User: A nanobody covers a patch of helices and adjoining loops on a glyoxalase from Candidatus Rokubacteria bacterium.

Target: MASTSPFHLAFTVRDIGETRAFFGGLLGCAEGFVSDTRVDFDFFGNHLVAHVRRDTAPVAGNIQTDEQRIPLPHFGVILDLAAWETLAERLRGQGTKFLLEPRVRGKGAHEQAVMFLTDPSGNTFEFKGLKDPTPAQLLARR

Starting nanobody: EVQLVESGGGVVQPGGSLRLSCVASRIIVSLVIMAWYRQTPGNQRDWLATIFNNGNIVYADSVKGRFTVSRDNAKNTVYLQMNSLRPEDTALYYCRDFGGDYWGQGTLVTVSS

Here is the predicted structure of the unmutated complex.
């Protein structure tokens, strides 16, 4: 199987425990290394590392989308549509508070699903769903 | 707008127990993820526990084994049962819609000998 190079993100959070509840408990991410000040996650095949900084605050930047202003930077993954739908249904059933509620937009080959969450520390995460999320399809979009 | 009201705080001796309540309005506790926090003067709020809709509960290491979260959906209430209390548990206790910006008013717990 040809491997992809996993994305690596290090970011700040205000508390390790609530971060584990969000990424591990809510999102279902497997954990790696865990300490009082750090936790590693398998984030849909990518490596996320949360580091504690007690003064963590949301970033000030944003971008206007068709629906609302979304913080910048934000991070996320692109899933095939079936996996995205399964995740969205589970998150709705768990009482998740979305920054942008799960929705589908576009038509035909340009159809995409989207939802945004905010972690407890103010970091914003996007989950995008596409029917066949290959690199070529990603680069061919509008 | 969401309203969360904590109660059940008070003065208790070390080794004692208290049960805190968080009564919600304009939000249904069984449809959202709820969490408990505490705060001492001059410090940030510390996370204590989160209860998910499926009933799964995660605890901070500092309270695991001593504190228990439960939920009564008919009363739209989340509870924090605190046992084996220590002076360092003295704090203002809050409940929260996890991931949201809503905080309750807090209820004071004082553990003193």
């Amino acid at each position: 199987m040809a491997s992809t190079s996993p994305f690596h993100l290090a970011f700040t959070v205000r508390d390790i425990g609530e971060t584990r509840a969000f990424f591990g408990g809510l999102l279902g991410c497997a954990e790696g290394f865990v300490s009082d000040t750090r936790v590693d996650f398998d984030f849909f095949g990518n490596h996320l590392v949360a580091h504690v900084r007690r003064d963590t605050a949301p970033v000030a930047g944003n971008i206007q989308t068709d629906e609302q202003r979304i913080p910048l930077p934000h991070f996320g993954v692109i899933l095939d549509l079936a996996a995205w739908e399964t995740l969205a249904e589970r998150l709705r059933g768990q009482g998740t508070k979305f920054l942008l509620e799960p929705r589908v937009r576009g038509k035909g080959a340009h159809e995409q699903a989207v939802m945004f969450l905010t972690d407890p520390s103010g970091n914003t995460f996007e989950f995008k769903g596409l029917k066949d999320p290959t690199p070529a399809q990603l680069l061919a979009r509008r | 707008e969401v309203q969360l009201v904590e109660s059940g705080g008070g003065v208790v001796q070390p080794g004692g127990s208290l049960r805190l309540s968080c009564v919600a309005s304009r939000i249904i506790v069984s449809l959202v993820i709820m969490a408990w926090y505490r705060q001492t003067p001059g410090n940030q709020r510390d996370w204590l526990a989160t209860i998910f809709n499926n009933g799964n509960i995660v605890y901070a290491d500092s309270v695991k084994g001593r504190f228990t979260v439960s939920r009564d959906n008919a009363k739209n209430t989340v509870y924090l049962q605190m046992n084996s209390l220590r002076p360092e548990d003295t704090a203002l206790y809050y409940c929260r819609d996890f991931g949201g910006d809503y905080w309750g008013q807090g209820t004071l717990v004082t553990v003193s000998s």

What holds them together?

Reply: Every structure and outcome here is computed; none is measured. Numbering runs sequentially along each chain, with no antibody scheme. Mutations are always in the binder, and the residues they contact are the target's. Binder Phe98, in CDR3, rests against target Glu18, Ala21, Phe22 and Pro120. CDR1 and CDR2 cover the target around Gly25, Leu26 and Gln94, while the framework meets Glu18 and Arg54. Each trial is compared with the parent, the best design so far.

User: In CDR3, Asp101 grazes target Lys97. Is the D101G variant predicted to bind worse?

Reply: Yes, worse, and no reliable pose emerges. Losing a negative charge near that lysine may matter, as may loosening the loop.

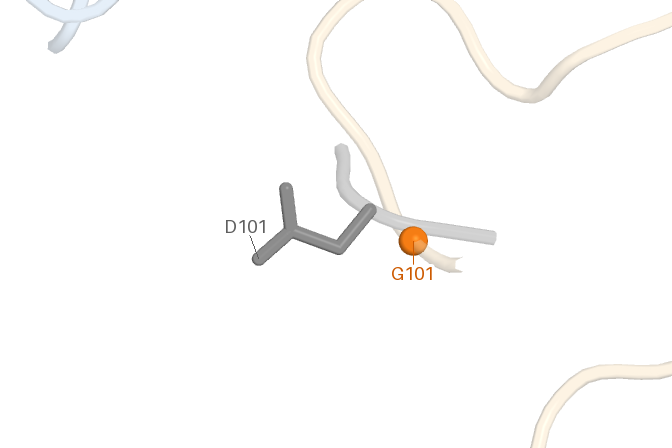
D101G, with no target residue close enough to draw; close-ups show old side chains in gray, new ones in orange and target residues in blue. Dashes in these pictures mark polar contacts in a single prediction; the text goes by what most predictions agree on, which may be fewer bonds.

User: Val58, in CDR2, sits against target Ala21. Does V58F improve predicted binding?

Reply: Yes, so it joins the parent. Phe58 reaches both Ala21 and Gly25, whose small size probably lets a ring lie close to the helix. Binder Tyr37 and Trp47 also gain packing against target Glu18 and Asp15, respectively.

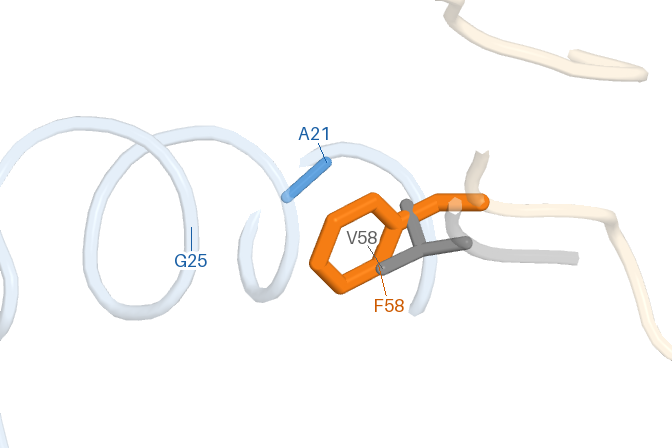
V58F with target Ala21 and Gly25.

User: Phe98 now lies against target Glu18, Phe22 and Pro120. Does F98P undermine the parent's modelled binding?

Reply: Yes, severely, leaving no trustworthy pose. Proline probably cannot fill the ring's space, and it also constrains the backbone.

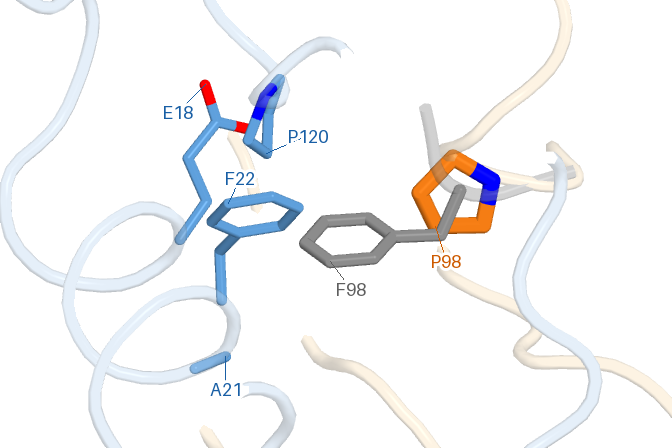
F98P with target Glu18, Ala21, Phe22 and Pro120.

User: Next is I33T/N53M/G99N. Ile33, in CDR1, touches target Leu26 and Gly95. Asn53, in CDR2, hydrogen-bonds to the backbone of Gly93 and Gln94, and Gly99, in CDR3, skims Lys97. Keep, cut, or indifferent?

Reply: Cut; predicted binding is far worse, with no dependable placement. Threonine offers less nonpolar surface and methionine lacks asparagine's hydrogen-bonding amide, but no single mutation can be blamed.

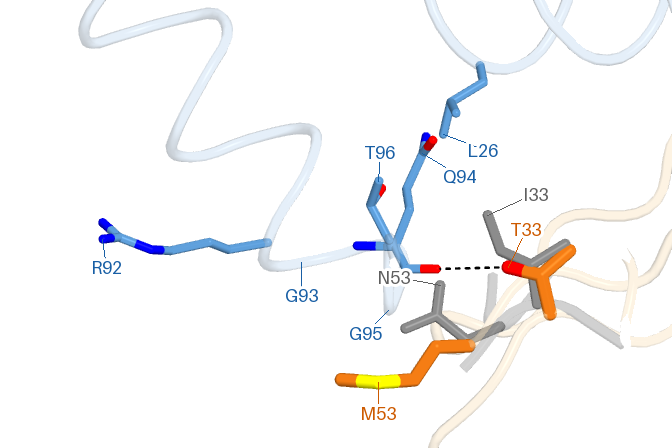
N53M and I33T near target Leu26, Gly93, Gln94 and Gly95.

User: Phe58 covers target Ala21 and Gly25. Does F58Y confer improved recognition in the prediction?

Reply: No; recognition is about the same, and Phe58 stays. Tyrosine covers the same pair, suggesting the ring does the work and the hydroxyl adds little.

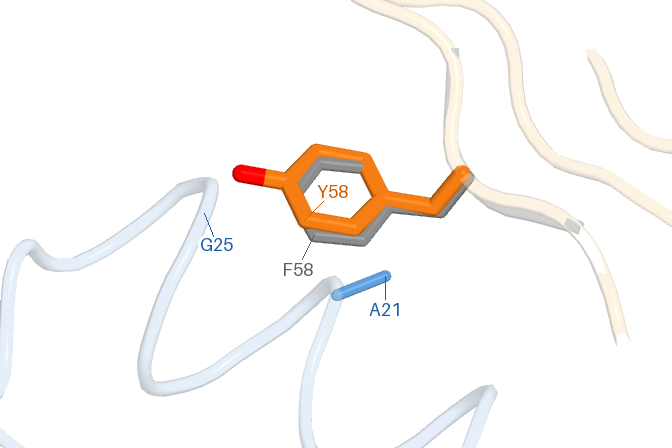
F58Y with target Ala21 and Gly25.

User: Consider N54D/F98P/G99A. Asn54, in CDR2, brushes target Gln94, Phe98 contacts Glu18, Phe22 and Pro120, and Gly99 skims Lys97. Is this variant expected to bind worse?

Reply: Yes, far worse, without a credible pose. F98P alone does similar damage, so this says little about the other two.

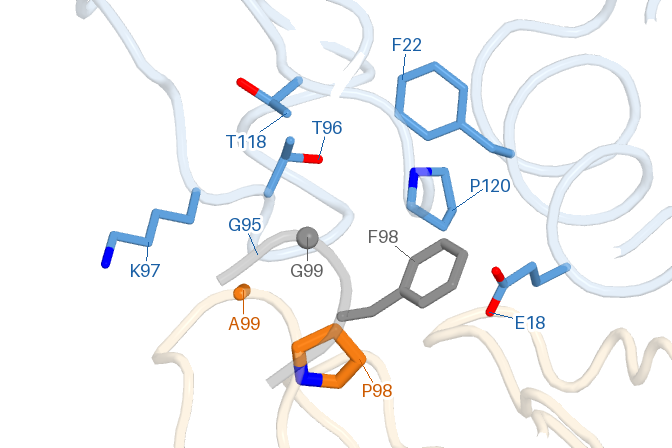
F98P and G99A near target Glu18, Phe22, Lys97 and Pro120.

User: Gly99 has only that faint contact with target Lys97. Does G99E improve computed binding?

Reply: No, it makes it worse. Glu99 packs against Thr96 and Lys97 and hydrogen-bonds to the latter's backbone, while binder Asp61 gains a salt bridge with target Arg20. However, the packing that binder Tyr37 and Trp47 gained earlier disappears. Accommodating a side chain here may disturb the fit elsewhere.

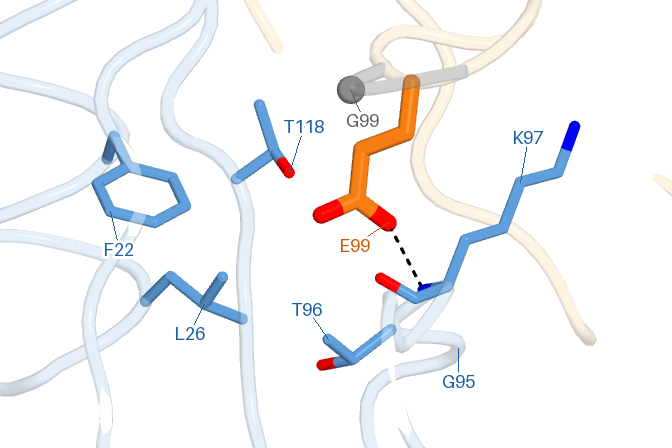
G99E near target Leu26, Thr96 and Lys97.

User: Now F52L/N53D/R96F. Phe52, in CDR2, covers target Ala21, Gly25 and Leu26. Asn53 bonds to the Gly93 and Gln94 backbone, and binder Arg96, in CDR3, grazes Pro120. Does this undermine the parent's predicted binding?

Reply: No, it builds on it, and all three carry forward. The pose shifts: Leu52 touches only Gly25, Phe96 has no steady partner, and Asp53 forms a salt bridge with Arg90 and a hydrogen bond to Gln94. CDR1 gains contacts with Gln94 and Gly25, though some packing is lost, including binder Phe58 on Ala21. The new charge pair plausibly helps, but this trial cannot apportion credit.

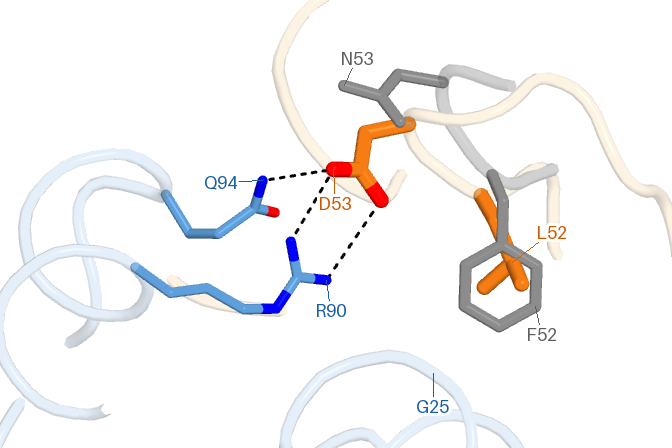
N53D and F52L with target Gly25, Arg90 and Gln94, the old binder laid onto the new pose.

User: Asp101 now packs against target Lys97 and forms a salt bridge with it. What is the call on D101P?

Reply: Cut; modelled binding worsens sharply. Pro101 still touches Lys97, and binder Gln44 gains a hydrogen bond to target Arg14, but the salt bridge is gone. As with glycine, the missing charge is a likely cause, perhaps alongside an altered loop shape.

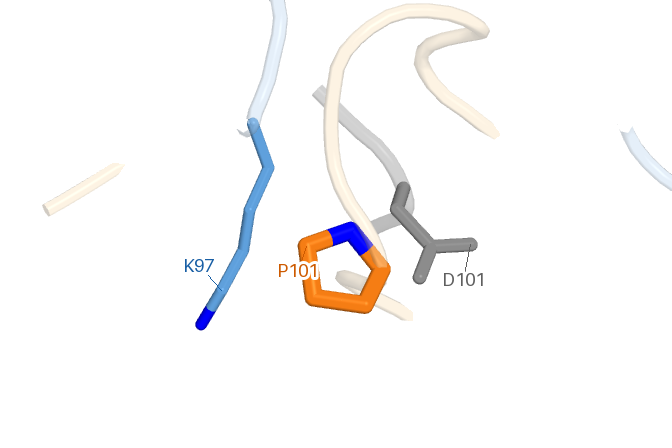
D101P with target Lys97.

User: Take L31K/L52Y/G99L. The backbone of Leu31, in CDR1, hydrogen-bonds to target Gln94, Leu52 touches Gly25, and Gly99 bonds backbone to backbone with Lys97. Does predicted recognition improve?

Reply: No, it is far worse, and the placement is uncertain. Leucine might crowd the close backbone approach at position 99, but the three effects cannot be separated.

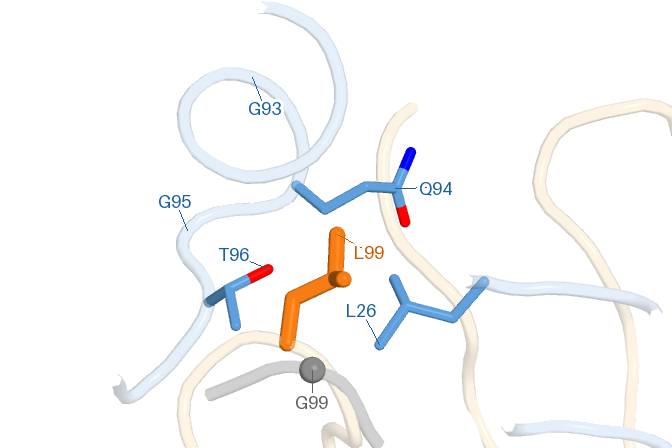
G99L near target Leu26, Gly95 and Thr96, the variant laid onto the parent's pose.

User: Asp53 pairs with target Arg90 and hydrogen-bonds to Gln94. Is D53G expected to bind worse?

Reply: Yes, worse. Gly53 makes a backbone hydrogen bond with Gln94, but the salt bridge vanishes and the pose shifts. Binder Tyr37, Asn54 and Phe58 gain contacts, while CDR1 loses its recent ones. The aspartate seems to help hold both loops in place.

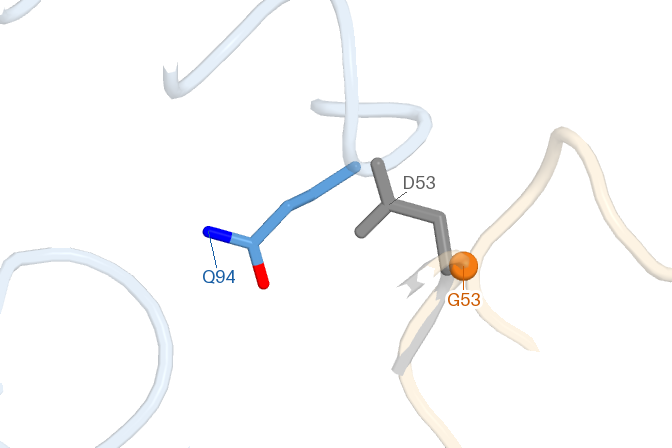
D53G with target Gln94, the old binder laid onto the new pose.

User: What about L52F/F58V/G99N? Leu52 touches target Gly25, Phe58 now only brushes Arg20, and Gly99 bonds to the Lys97 backbone. Does computed binding improve?

Reply: No, it gets much worse. Phe52 reaches Ala21 and Gly25, Val58 has no steady partner, and Asn99 keeps the backbone bond while touching Gln94. Binder Val32 and Ile33 lose contacts with Gln94, as does Trp47 with Glu18. Those losses may matter, though which mutation causes them is unclear.

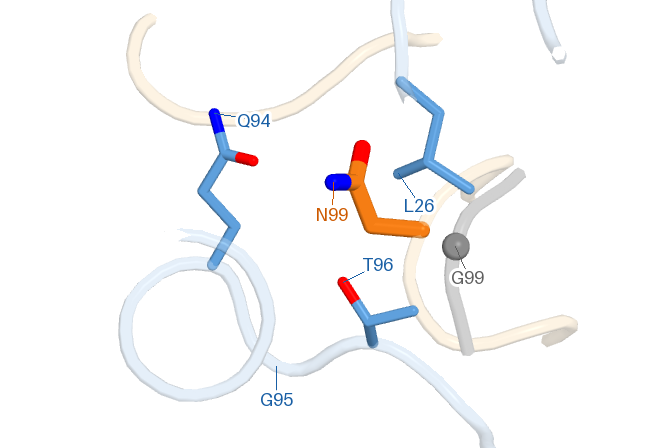
G99N near target Leu26, Gln94, Gly95 and Thr96.

User: In D53Q/F98Y/D101T, the aspartates being replaced pair with target Arg90 and Lys97, and Phe98 meets Glu18, Ala21, Phe22 and Pro120. Does this undermine the parent's modelled binding?

Reply: Yes, severely, and no convincing pose remains. Removing both acids could be enough, so tyrosine at 98 cannot be judged separately.

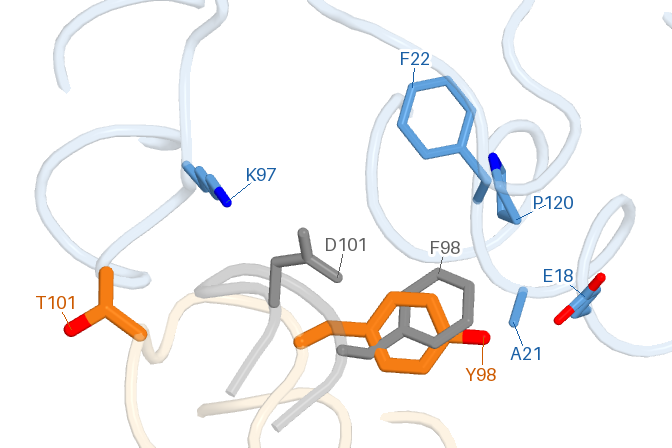
F98Y and D101T with target Glu18, Ala21, Phe22, Lys97 and Pro120.

User: Then V32L/D53S/G99A. Val32, in CDR1, rests on target Gln94, Asp53 engages Arg90 and Gln94, and Gly99 bonds to Lys97. Keep, cut, or indifferent?

Reply: Cut; expected binding falls steeply, with no reliable pose. Serine cannot form the salt bridge, and the two enlarged residues may add crowding.

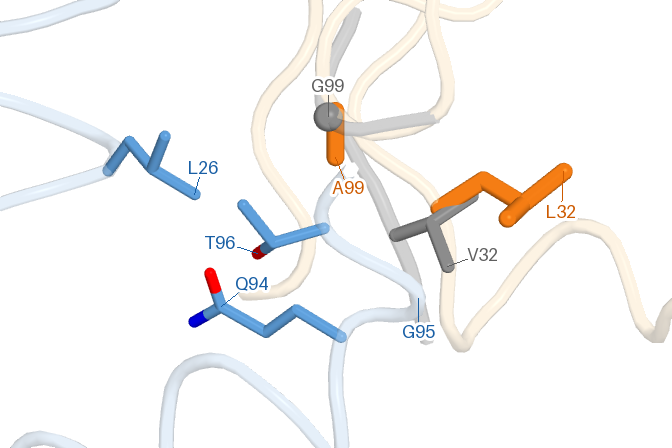
G99A and V32L near target Leu26, Gln94, Gly95 and Thr96.

User: D53E/F98V/G99A changes the partner of target Arg90, the ring against Phe22 and Pro120, and the glycine bonded to Lys97. Does it confer better predicted recognition?

Reply: No, far worse, and the binder cannot be placed with confidence. Glutamate keeps the charge but is longer, and valine probably underfills the ring's site. Any of the three could contribute.

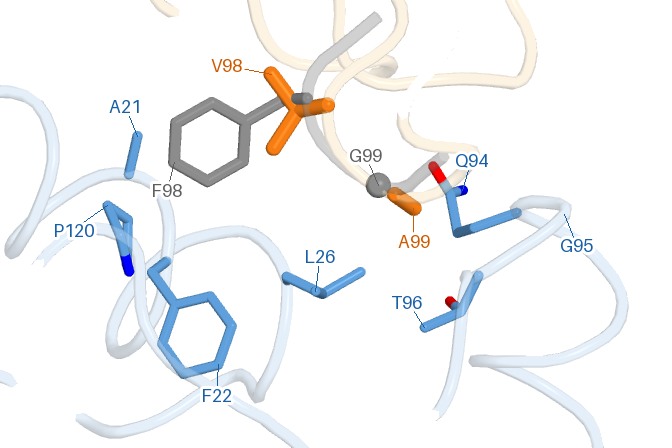
G99A and F98V near target Ala21, Phe22, Gly95 and Pro120.

User: Leu52 touches only target Gly25. Is L52F, on its own, predicted to bind worse?

Reply: Yes, far worse. Phe52 adds Ala21 to its contacts, binder Ile33 trades packing on Gly25 for Gln94, and Asp53 also packs against Gln94. These small changes do not explain so large a drop.

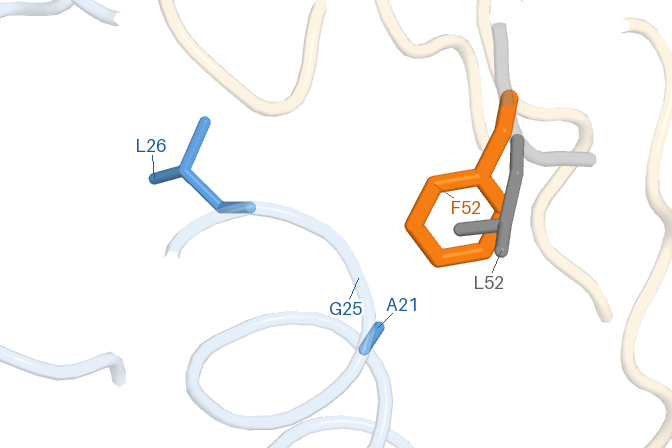
L52F with target Ala21, Gly25 and Leu26.

User: For L31N/F58Q/F98H, the Leu31 backbone bonds to target Gln94, Phe58 brushes Arg20, and Phe98 lies against Glu18, Ala21, Phe22 and Pro120. Does modelled binding improve?

Reply: No, it becomes much worse, with no dependable pose. Three nonpolar side chains turn polar together. Histidine may suit the largely nonpolar site at 98 poorly, but its effect is not isolated.

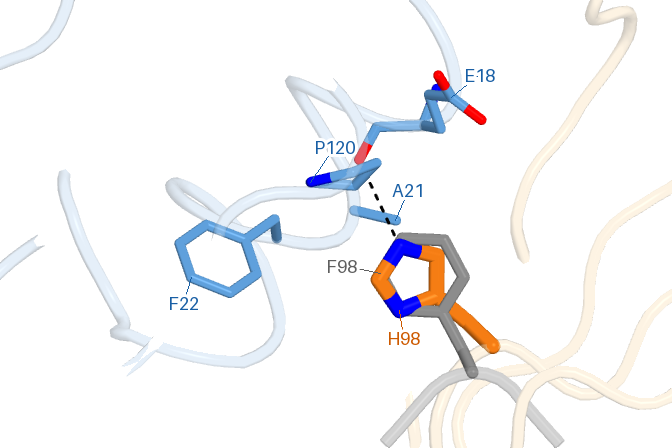
F98H with target Glu18, Ala21, Phe22 and Pro120.

User: Consider V32I/L52Y/N56K. Val32 rests on target Gln94, Leu52 touches Gly25, and Asn56, in CDR2, has no steady partner. Does this undermine the parent's predicted binding?

Reply: No, it builds on it, and all three are kept. Ile32 stays on Gln94, and Lys56 also lacks a steady partner. Tyr52 covers Ala21 and Gly25 and hydrogen-bonds to the Arg20 backbone. That bond, unavailable to a phenylalanine side chain, may secure the ring, though the gain belongs to the set. The earlier drop with L31K/L52Y/G99L may therefore stem from its other mutations.

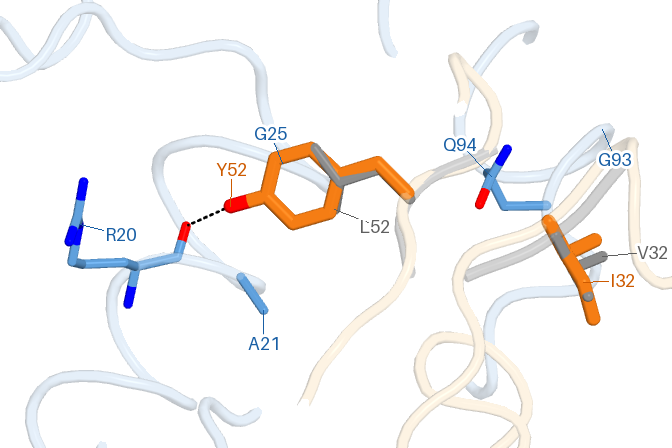
L52Y and V32I with target Arg20, Ala21, Gly25 and Gln94.

User: Which design is best overall?

Reply: That one, which differs from the start by V32I/F52Y/N53D/N56K/V58F/R96F. It has a confidently modelled interface and is predicted to bind far better than the starting nanobody.

Final nanobody: EVQLVESGGGVVQPGGSLRLSCVASRIIVSLIIMAWYRQTPGNQRDWLATIYDNGKIFYADSVKGRFTVSRDNAKNTVYLQMNSLRPEDTALYYCFDFGGDYWGQGTLVTVSS

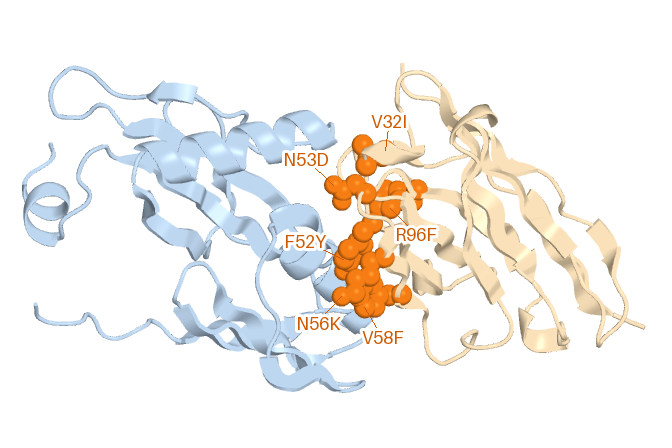
The whole final complex, with the target pale blue, the binder pale orange and side chains that differ from the start as orange spheres.

User: What does this target want from a binder?

Reply: The predictions favor phenylalanine at binder position 98, against target Glu18, Ala21, Phe22 and Pro120, followed by glycine at 99, beside the Lys97 backbone. They favor aspartates at 53 and 101, paired with target Arg90 and Lys97.

Over the target helix from Arg20 to Gly25, they favor an aromatic ring at binder position 58 and, in the final combination, tyrosine at 52. The best design also sets branched nonpolar residues at 32 and 33 against target Gln94, Gly25 and Leu26, while framework Tyr37, Gln44 and Trp47 hold the stretch from Arg14 to Glu18.

They disfavor removing either acid, proline at 98 or 101, and restoring phenylalanine at 52 in the shifted pose. Every variant replacing Phe98 or Gly99 is predicted to bind worse, though most of those carry other mutations too.